Engineer: The target is the GGDEF domain-containing protein from Roseateles, and the binder is a 69-residue minibinder.
Target sequence: MQAELAALRAQTAAARAELAHVLADLAEAQRQLSGHHLHQLLEANEQLVVDAMRSRDMAESTALLVAELTRSSELDALTSLPNRLLLLDRFSQSLTQARRNDGRLALLFMDLDSFKQINDKHGHTVGDEVLRAVSRCLVGCVRQIDTVCRLGGDEFIVLLPEIADAANPGLVAQKLMDALSQIADAGGKPVRVAASIGIAVYPDDADNVEQLVDCADQAMYRSKRAGGGCYSFFALHQTGPEHG
Starting binder: MNLAEKLDYHEWLEEELAIAQADEARVAATSGDDDEKRYTIRRAWRLEQMILDIEFEIDDSIADIIRSL

Co-folded model of the target and the binder:
């Protein structure tokens, strides 16, 4: 009786020891497998991040190369002013900086009044000389940090990347119109030059490139409807005069 | 829009810009109507502005993903 009970107790103890050993081996195998899978997932995730960063770096390097190739032809062939692509690059940079500094910038959209009539009366050679004279005049009216761009035809854009207050661009617009009024001759022909100007101000009027351009264009069209030779802010509550 | 949709929209805008630039070049070379020249210039330029805006949104989305890692 005692010997049979001792044998059963020994068998039970041996079974429990074997079960504990199997459970310990299983737990260790699960930890090793889980550690391997976690390591594989972390490596895959790190590789995905590296690949995404390389793809972004490649896209940025390609964009820089395209910008450099485009920059060699980013000047208007007639006036040597920045064209619209170079303007957009500078505008994007200025907008980013103004956001960081809680600053203001302005965009002036300009159209020459009656430029088609100058071409019709005097020919395109005289019209081209008018565009060159206007270009020199506009550059002479602004700071080195400002950008004057010929969009195409008789349209110009002036970017003021830093302005002191919302009324400051009106003073610039008036200076531009006064200087244009001094142009009396192009290509040996008597000419009279005036412009319609629209002004948009960041952040007052809009908060992105597309909307600011649209605001300036609408204000310029309002100047045209008023008879030309004047400037208008997009926001009519600005203190500057509507007419030059 | 999610990032995949922004990338699809960006590709579509690039295709539209290529068409608009071809039209601008054709109209400039054939001369003639100043209003047609002005229209093609402004259309291409508007597409360029839209591409600038979507590229900014894409970069911002990527930066958010990187921050979340």
């Amino acid at each position: 009786m005692q010997a049979e009970l001792a044998a059963l107790r020994a068998q039970t103890a041996a079974a429990r020891a074997e079960l504990a050993h199997v459970l310990a081996d299983l737990a260790e195998a699960q930890r090793q497998l889980s550690g391997h899978h976690l390591h594989q997932l972390l490596e895959a995730n790190e590789q995905l991040v590296v690949d995404a960063m390389r793809s972004r770096d490649m896209a940025e390097s390609t964009a820089l190369l395209v910008a450099e190739l485009t920059r060699s032809s980013e000047l208007d062939a007639l006036t040597s002013l920045p064209n619209r692509l170079l303007l957009l690059d500078r505008f994007s940079q200025s907008l980013t900086q103004a956001r960081r500094n809680d600053g203001r910038l302005a965009l002036l959209f300009m159209d020459l009044d009656s430029f088609k009539q100058i071409n019709d009366k005097h020919g395109h050679t005289v019209g081209d000389e008018v565009l060159r004279a206007v270009s020199r005049c506009l550059v002479g009216c602004v700071r080195q940090i400002d950008t004057v761009c010929r969009l195409g035809g008789d349209e110009f854009i002036v970017l003021l990347p830093e302005i002191a207050d919302a009324a400051n661009p009106g003073l610039v617009a008036q200076k531009l119109m006064d200087a244009l009024s001094q142009i009396a001759d192009a290509g040996g022909k008597p000419v009279r030059v005036a412009a319609s100007i629209g002004i948009a101000v960041y952040p007052d009027d809009a908060d992105n490139v597309e909307q600011l351009v649209d605001c300036a264009d609408q204000a310029m069209y309002r100047s045209k409807r008023a008879g030309g030779g004047c400037y208008s802010f997009f926001a009519l509550h600005q203190t500057g005069p509507e007419h030059g | 829009m999610n990032l995949a949709e922004k990338l699809d929209y960006h590709e579509w805008l690039e295709e539209e810009l290529a068409i608009a630039q071809a039209d601008e070049a054709r109209v400039a070379a054939t001369s003639g109507d100043d209003d047609e020249k002005r229209y093609t210039i402004r259309r291409a330029w508007r597409l360029e502005q839209m591409i600038l805006d979507i590229e900014f949104e894409i970069d911002d989305s990527i930066a958010d993903i990187i921050r979340s890692l």

Analyst: No structure or outcome here was measured: a structure prediction model produced the poses, and its interface score is the basis for judging what each change does.

Engineer: The first step is Arg38 to Glu, on the binder's second helix. What does Arg38 touch?

Analyst: Nothing that can be named, because the starting design has no pose the model trusts. The change is predicted to destabilize the complex, so the starting design stays the best design so far. Glu38 has no reliable pose either, so contacts can't explain the result.

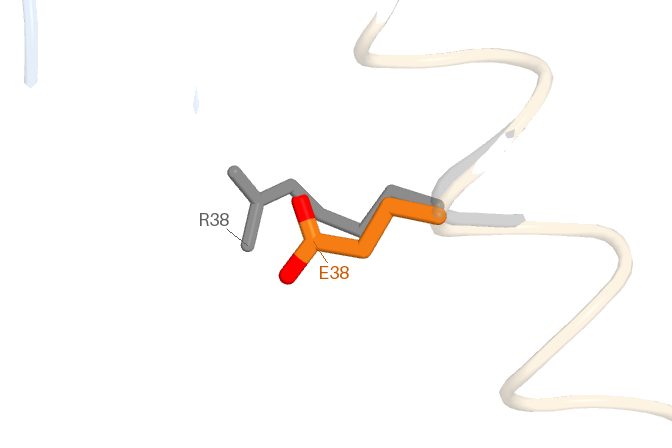
Close-up of Arg38 to Glu, with the old side chain in gray and the new one in orange; target residues are blue in these views, but none is close enough to be drawn here. Only one of the repeated predictions is pictured each time, with dashes for its possible hydrogen bonds; a bond that most other predictions lack is treated as absent in the text.

Engineer: Next, still on the starting design, is Glu48 to Pro, further along helix 2. Glu48's contacts are equally unknown.

Analyst: This one is expected to hurt, and it is not kept. The pose remains unreliable. A likely reason lies within the binder: proline fits poorly in the middle of a helix.

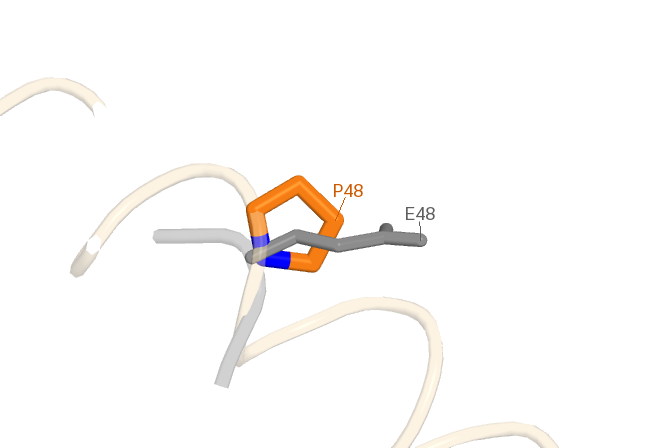
Close-up of Glu48 to Pro, with no target residue close enough to be drawn.

Engineer: The next step moves to helix 1, with His10 to Lys. Again, there are no trustworthy contacts for the old residue.

Analyst: The change is predicted to stabilize the complex, by a large margin, and becomes the best design so far. Contacts across the interface can now be read, yet Lys10 itself holds no steady one. The gain is therefore unexplained.

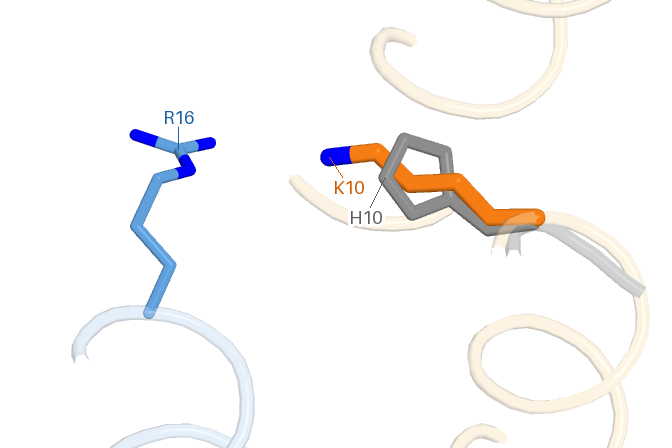
Close-up of His10 to Lys, with the target's Arg16 drawn.

Engineer: Now two changes together on helix 1: Leu3 to Phe and Glu24 to Gly. In the best design so far, Leu3 packs against the target's Ala24, and Glu24 forms a salt bridge with the target's Arg84.

Analyst: Together they are predicted to be very harmful, and the Lys10 design stays. The model no longer settles on a pose. Glycine has no charge to offer Arg84, which may contribute, but the pair doesn't show which change matters more.

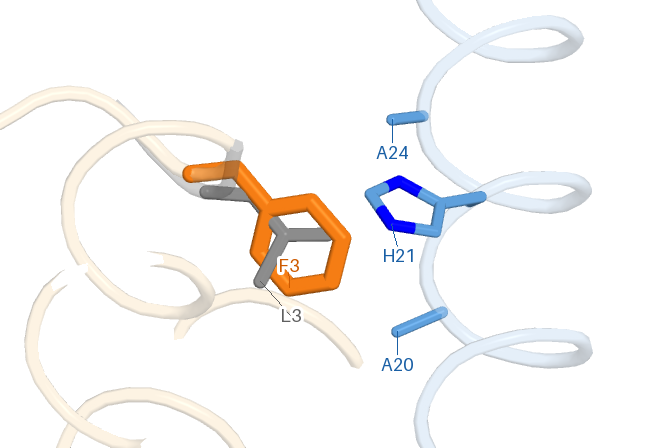
Close-up of Leu3 to Phe, with the target's Ala20, His21 and Ala24 drawn.

Engineer: Glu14 to Asp, also on helix 1, keeps the charge and shortens the side chain. Glu14 only grazes the target's Ala13.

Analyst: Even so, the complex is predicted to be strongly destabilized, and the change is dropped. Asp14 has no steady contact. On helix 2, Trp45 leaves the target's Phe109, and Gln49 loses Glu210 and Val213, while Arg46 gains a salt bridge with Asp214. Why so small a change would cause this is unclear.

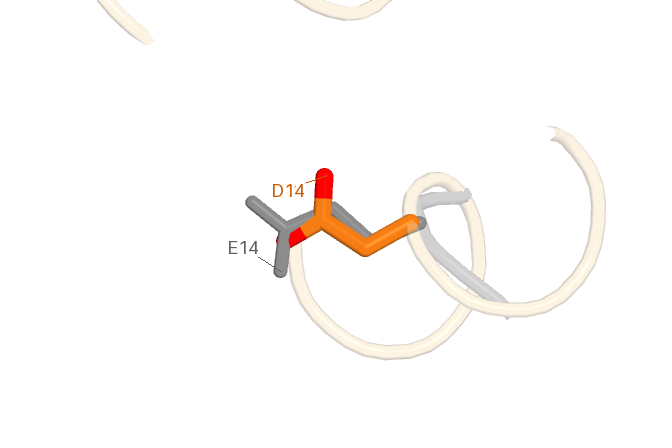
Close-up of Glu14 to Asp, with no target residue close enough to be drawn.

Engineer: The next step pairs Trp45 to Arg with Asp59 to Glu, both on helix 2. Trp45 packs against the target's Arg84, Leu88, Phe109, Leu151, Ile157 and Val213; Asp59 has a salt bridge with the target's Arg16.

Analyst: The pair is expected to hurt badly, so Trp45 and Asp59 remain. The binder takes a different pose, and neither new residue holds a steady contact. Arginine's charge probably suits that largely greasy pocket poorly, though the share owed to Glu59 is unknown.

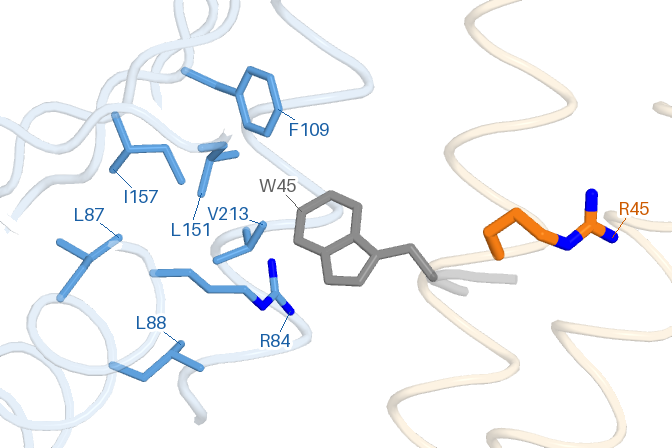
Close-up of Trp45 to Arg, with the target's Arg84, Leu87, Leu88, Phe109, Leu151, Ile157 and Val213 drawn.

Engineer: Leu7 to Phe returns to helix 1. Leu7 packs against the target's Ala20.

Analyst: It is predicted to be harmless, with almost no difference either way, and Leu7 is retained. Phe7 has no steady contact, so the touch on Ala20 seems to count for little by itself.

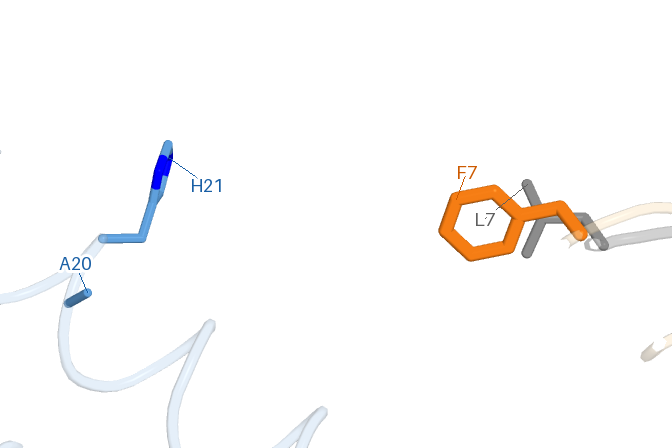
Close-up of Leu7 to Phe, with the target's Ala20 and His21 drawn.

Engineer: Asp53 to Glu, on helix 2, is another same-charge swap. Asp53 packs against the target's Asn208 and Val209, and its side chain hydrogen-bonds to the backbone of Val209 and Glu210.

Analyst: The longer acid is predicted to be very harmful, and Asp53 stays. Glu53 keeps no steady contact, and Gln49 slips off Val209 and Glu210. Since the charge is unchanged, the extra length is the likely problem.

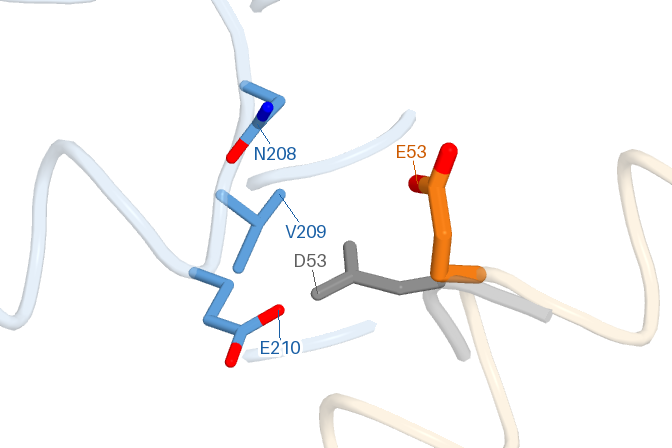
Close-up of Asp53 to Glu, with the target's Asn208, Val209 and Glu210 drawn.

Engineer: The same position next receives His, alongside Leu69 to Gln at the binder's tail. Leu69 lightly touches the target's Leu26 and Gln30.

Analyst: A large destabilization is predicted, and neither change is carried forward. His53 merely brushes Glu210, and Gln69 has no steady contact. Losing aspartate's backbone hydrogen bonds could account for part of this, but the two changes were not separated.

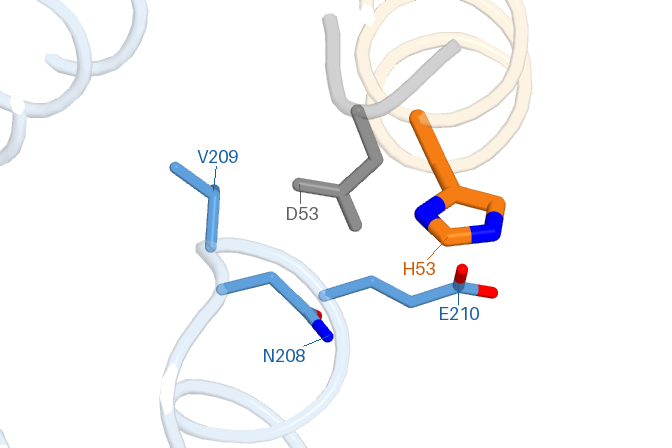
Close-up of Asp53 to His, with the target's Asn208, Val209 and Glu210 drawn.

Engineer: Trp45 to Phe revisits the pocket lined by the target's Arg84, Leu88, Phe109, Leu151, Ile157 and Val213, this time with a smaller aromatic.

Analyst: This is predicted to be helpful, and Phe45 joins Lys10 in the best design so far. Phe45 still packs against Arg84, Leu88, Leu151 and Ile157, though not Phe109 or Val213. Elsewhere, Phe56 reaches the target's Thr96, and Asp60 pairs with its Arg99. Perhaps the smaller ring fills the pocket with less crowding.

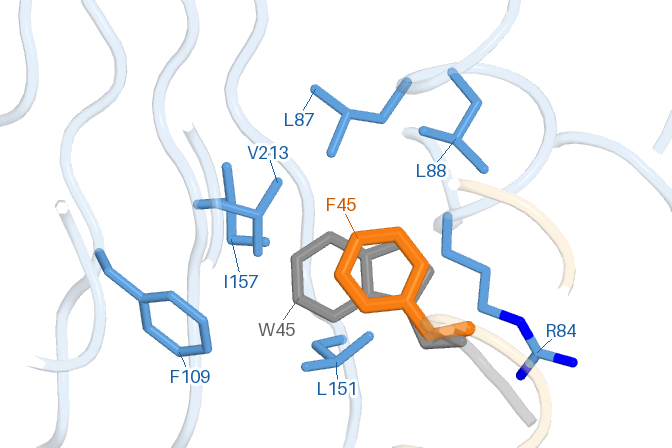
Close-up of Trp45 to Phe, with the target's Arg84, Leu87, Leu88, Phe109, Leu151, Ile157 and Val213 drawn.

Engineer: Now Glu24 to Leu comes with Glu55 to Met. Glu24 still has its salt bridge with the target's Arg84; Glu55, on helix 2, has no steady contact.

Analyst: The pair is expected to hurt severely, and both glutamates stay. No reliable pose survives. Leucine can't replace the salt bridge to Arg84, a plausible factor, but Met55 may also matter.

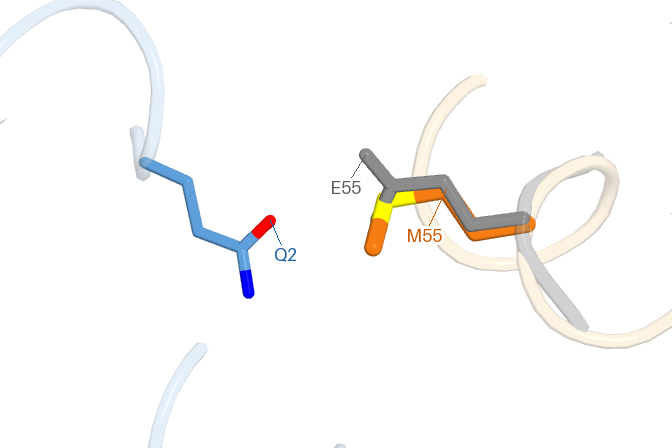
Close-up of Glu55 to Met, with the target's Gln2 drawn.

Engineer: Met50 to Lys and Asp53 to Thr follow, both on helix 2. Met50 packs against the target's Glu210; Asp53 has the contacts described earlier.

Analyst: Together they are predicted to destabilize the complex, so the Phe45 design holds. Lys50 does gain a salt bridge with Glu210, but Thr53 only grazes Asn208 and Glu210, and Phe56 loses Leu95 and Thr96. The new charge pair apparently doesn't make up for the other losses.

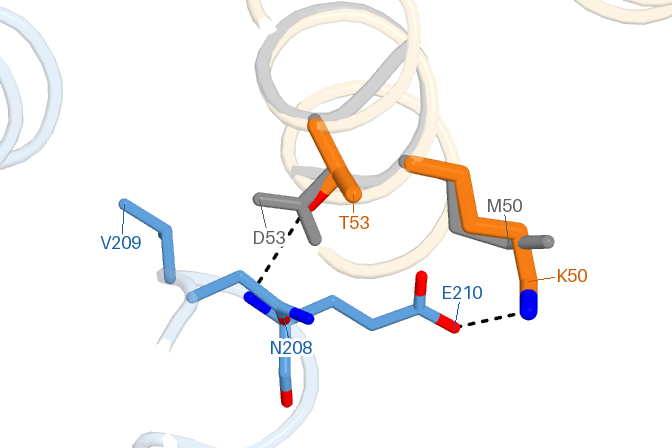
Close-up of Met50 to Lys and Asp53 to Thr, with the target's Asn208, Val209 and Glu210 drawn.

Engineer: Another helix 2 pair is Arg46 to Asp with Phe56 to Leu. Arg46 has a salt bridge with the target's Glu210, and Phe56 packs against its Ser92, Leu95 and Thr96.

Analyst: The predicted harm is large, and both old residues remain. Neither Asp46 nor Leu56 makes a steady contact. Asp46 puts a negative charge where a positive one had met Glu210, a likely contributor, but the effect of Leu56 can't be separated out.

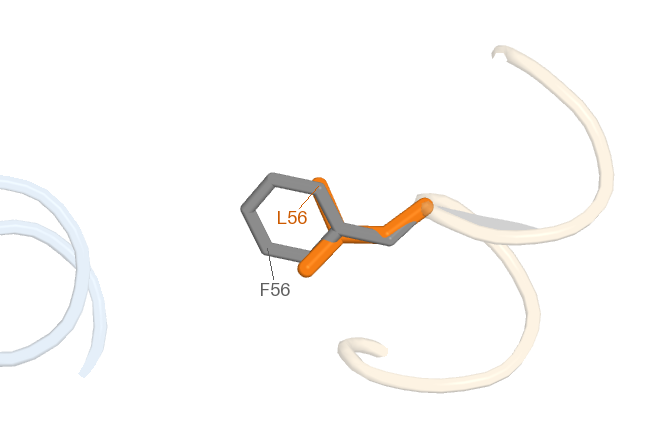
Close-up of Phe56 to Leu, with no target residue close enough to be drawn.

Engineer: Position 53 comes up again, with Asp53 to Tyr beside Ala44 to Glu. Ala44 just touches the target's Arg84.

Analyst: This pair is also predicted to be very harmful, and it is set aside. The model loses confidence in the pose. Tyrosine is much bulkier than aspartate and lacks its charge, which may be part of the trouble; Glu44's role is unknown.

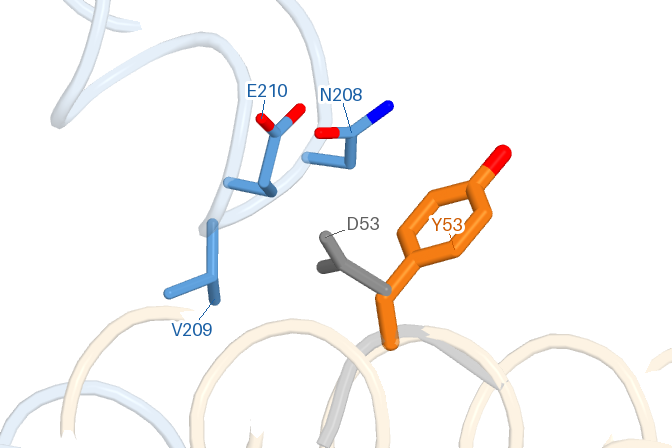
Close-up of Asp53 to Tyr, with the target's Asn208, Val209 and Glu210 drawn.

Engineer: Ile41 to Thr, near the start of helix 2, trades a greasy side chain for a more polar one. Ile41 packs against the target's Leu151.

Analyst: Essentially no change is predicted, and Ile41 stays in place. Thr41 still packs against Leu151, which may be why the swap is tolerated.

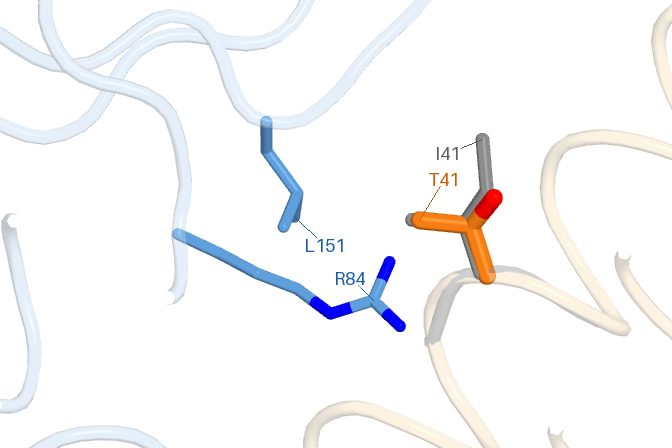
Close-up of Ile41 to Thr, with the target's Arg84 and Leu151 drawn.

Engineer: Ile41 to Tyr is then combined with Gln49 to Leu. Gln49 packs against the target's Val209, Glu210 and Val213.

Analyst: The pair is predicted to stabilize the complex, and both changes are kept. Tyr41 holds Leu151 and adds Gly152, with hydrogen bonds to that glycine's backbone and to Glu155. Leu49 keeps its three contacts and adds Phe91. Tyrosine's size and polar group, and leucine's greasiness, plausibly suit these spots, but how the gain divides between them is unknown.

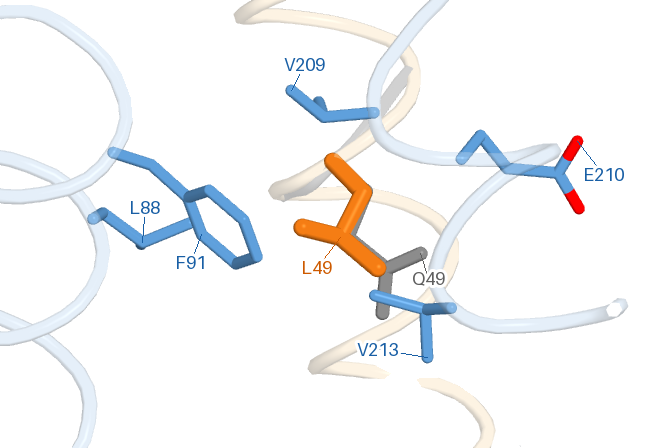
Close-up of Gln49 to Leu, with the target's Leu88, Phe91, Val209, Glu210 and Val213 drawn.

Engineer: Which design finishes as the best?

Analyst: That last one, carrying Lys10, Tyr41, Phe45 and Leu49. It is predicted to be far better than the start, with a confident interface.
Final binder: MNLAEKLDYKEWLEEELAIAQADEARVAATSGDDDEKRYTYRRAFRLELMILDIEFEIDDSIADIIRSL

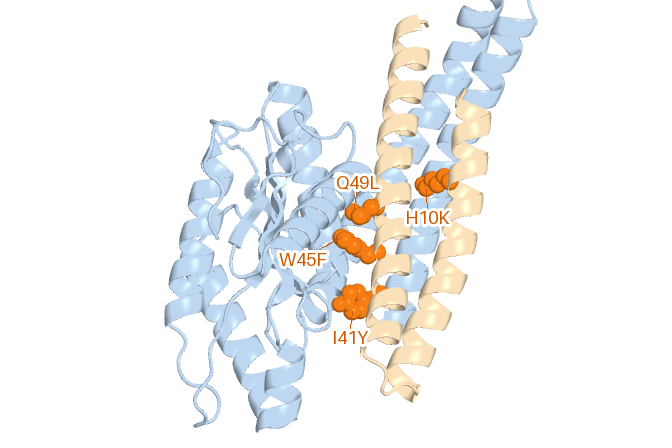
The whole final complex, with the target in pale blue, the binder in pale orange, and the side chains that differ from the start as orange spheres.

Engineer: So what does this target want from a binder?

Analyst: The predictions favor a second helix that carries most of the interface. At 45 they favor a greasy aromatic, with Phe ahead of Trp, against the target's Arg84, Leu87, Leu151 and Val213; Arg there came with a heavy loss, though alongside another change. Leu49 suits neighboring Phe91, Val209 and Val213, and Phe56 suits Ser92, Leu95 and Thr96.

Position 53 looks the strictest. Asp bonds to the backbone of Val209 and Glu210, and Glu alone is predicted to be very harmful. His, Thr and Tyr also fared badly, each with a partner change.

Charges should be matched. Arg38, Arg42 and Arg46 face acidic target residues, including Glu155 and Glu210, while Glu24, Glu48 and Asp60 face Arg84 or Arg99. Avoid reversing or removing these charges, and avoid proline at 48. The evidence at 24 and 46 comes only from paired changes.

Position 41 is more forgiving: Ile and Thr score alike, and Tyr appears in the best design. On helix 1, Leu7 tolerates Phe, while Glu14 is best left alone and Lys10 is favored, both for reasons the contacts don't reveal.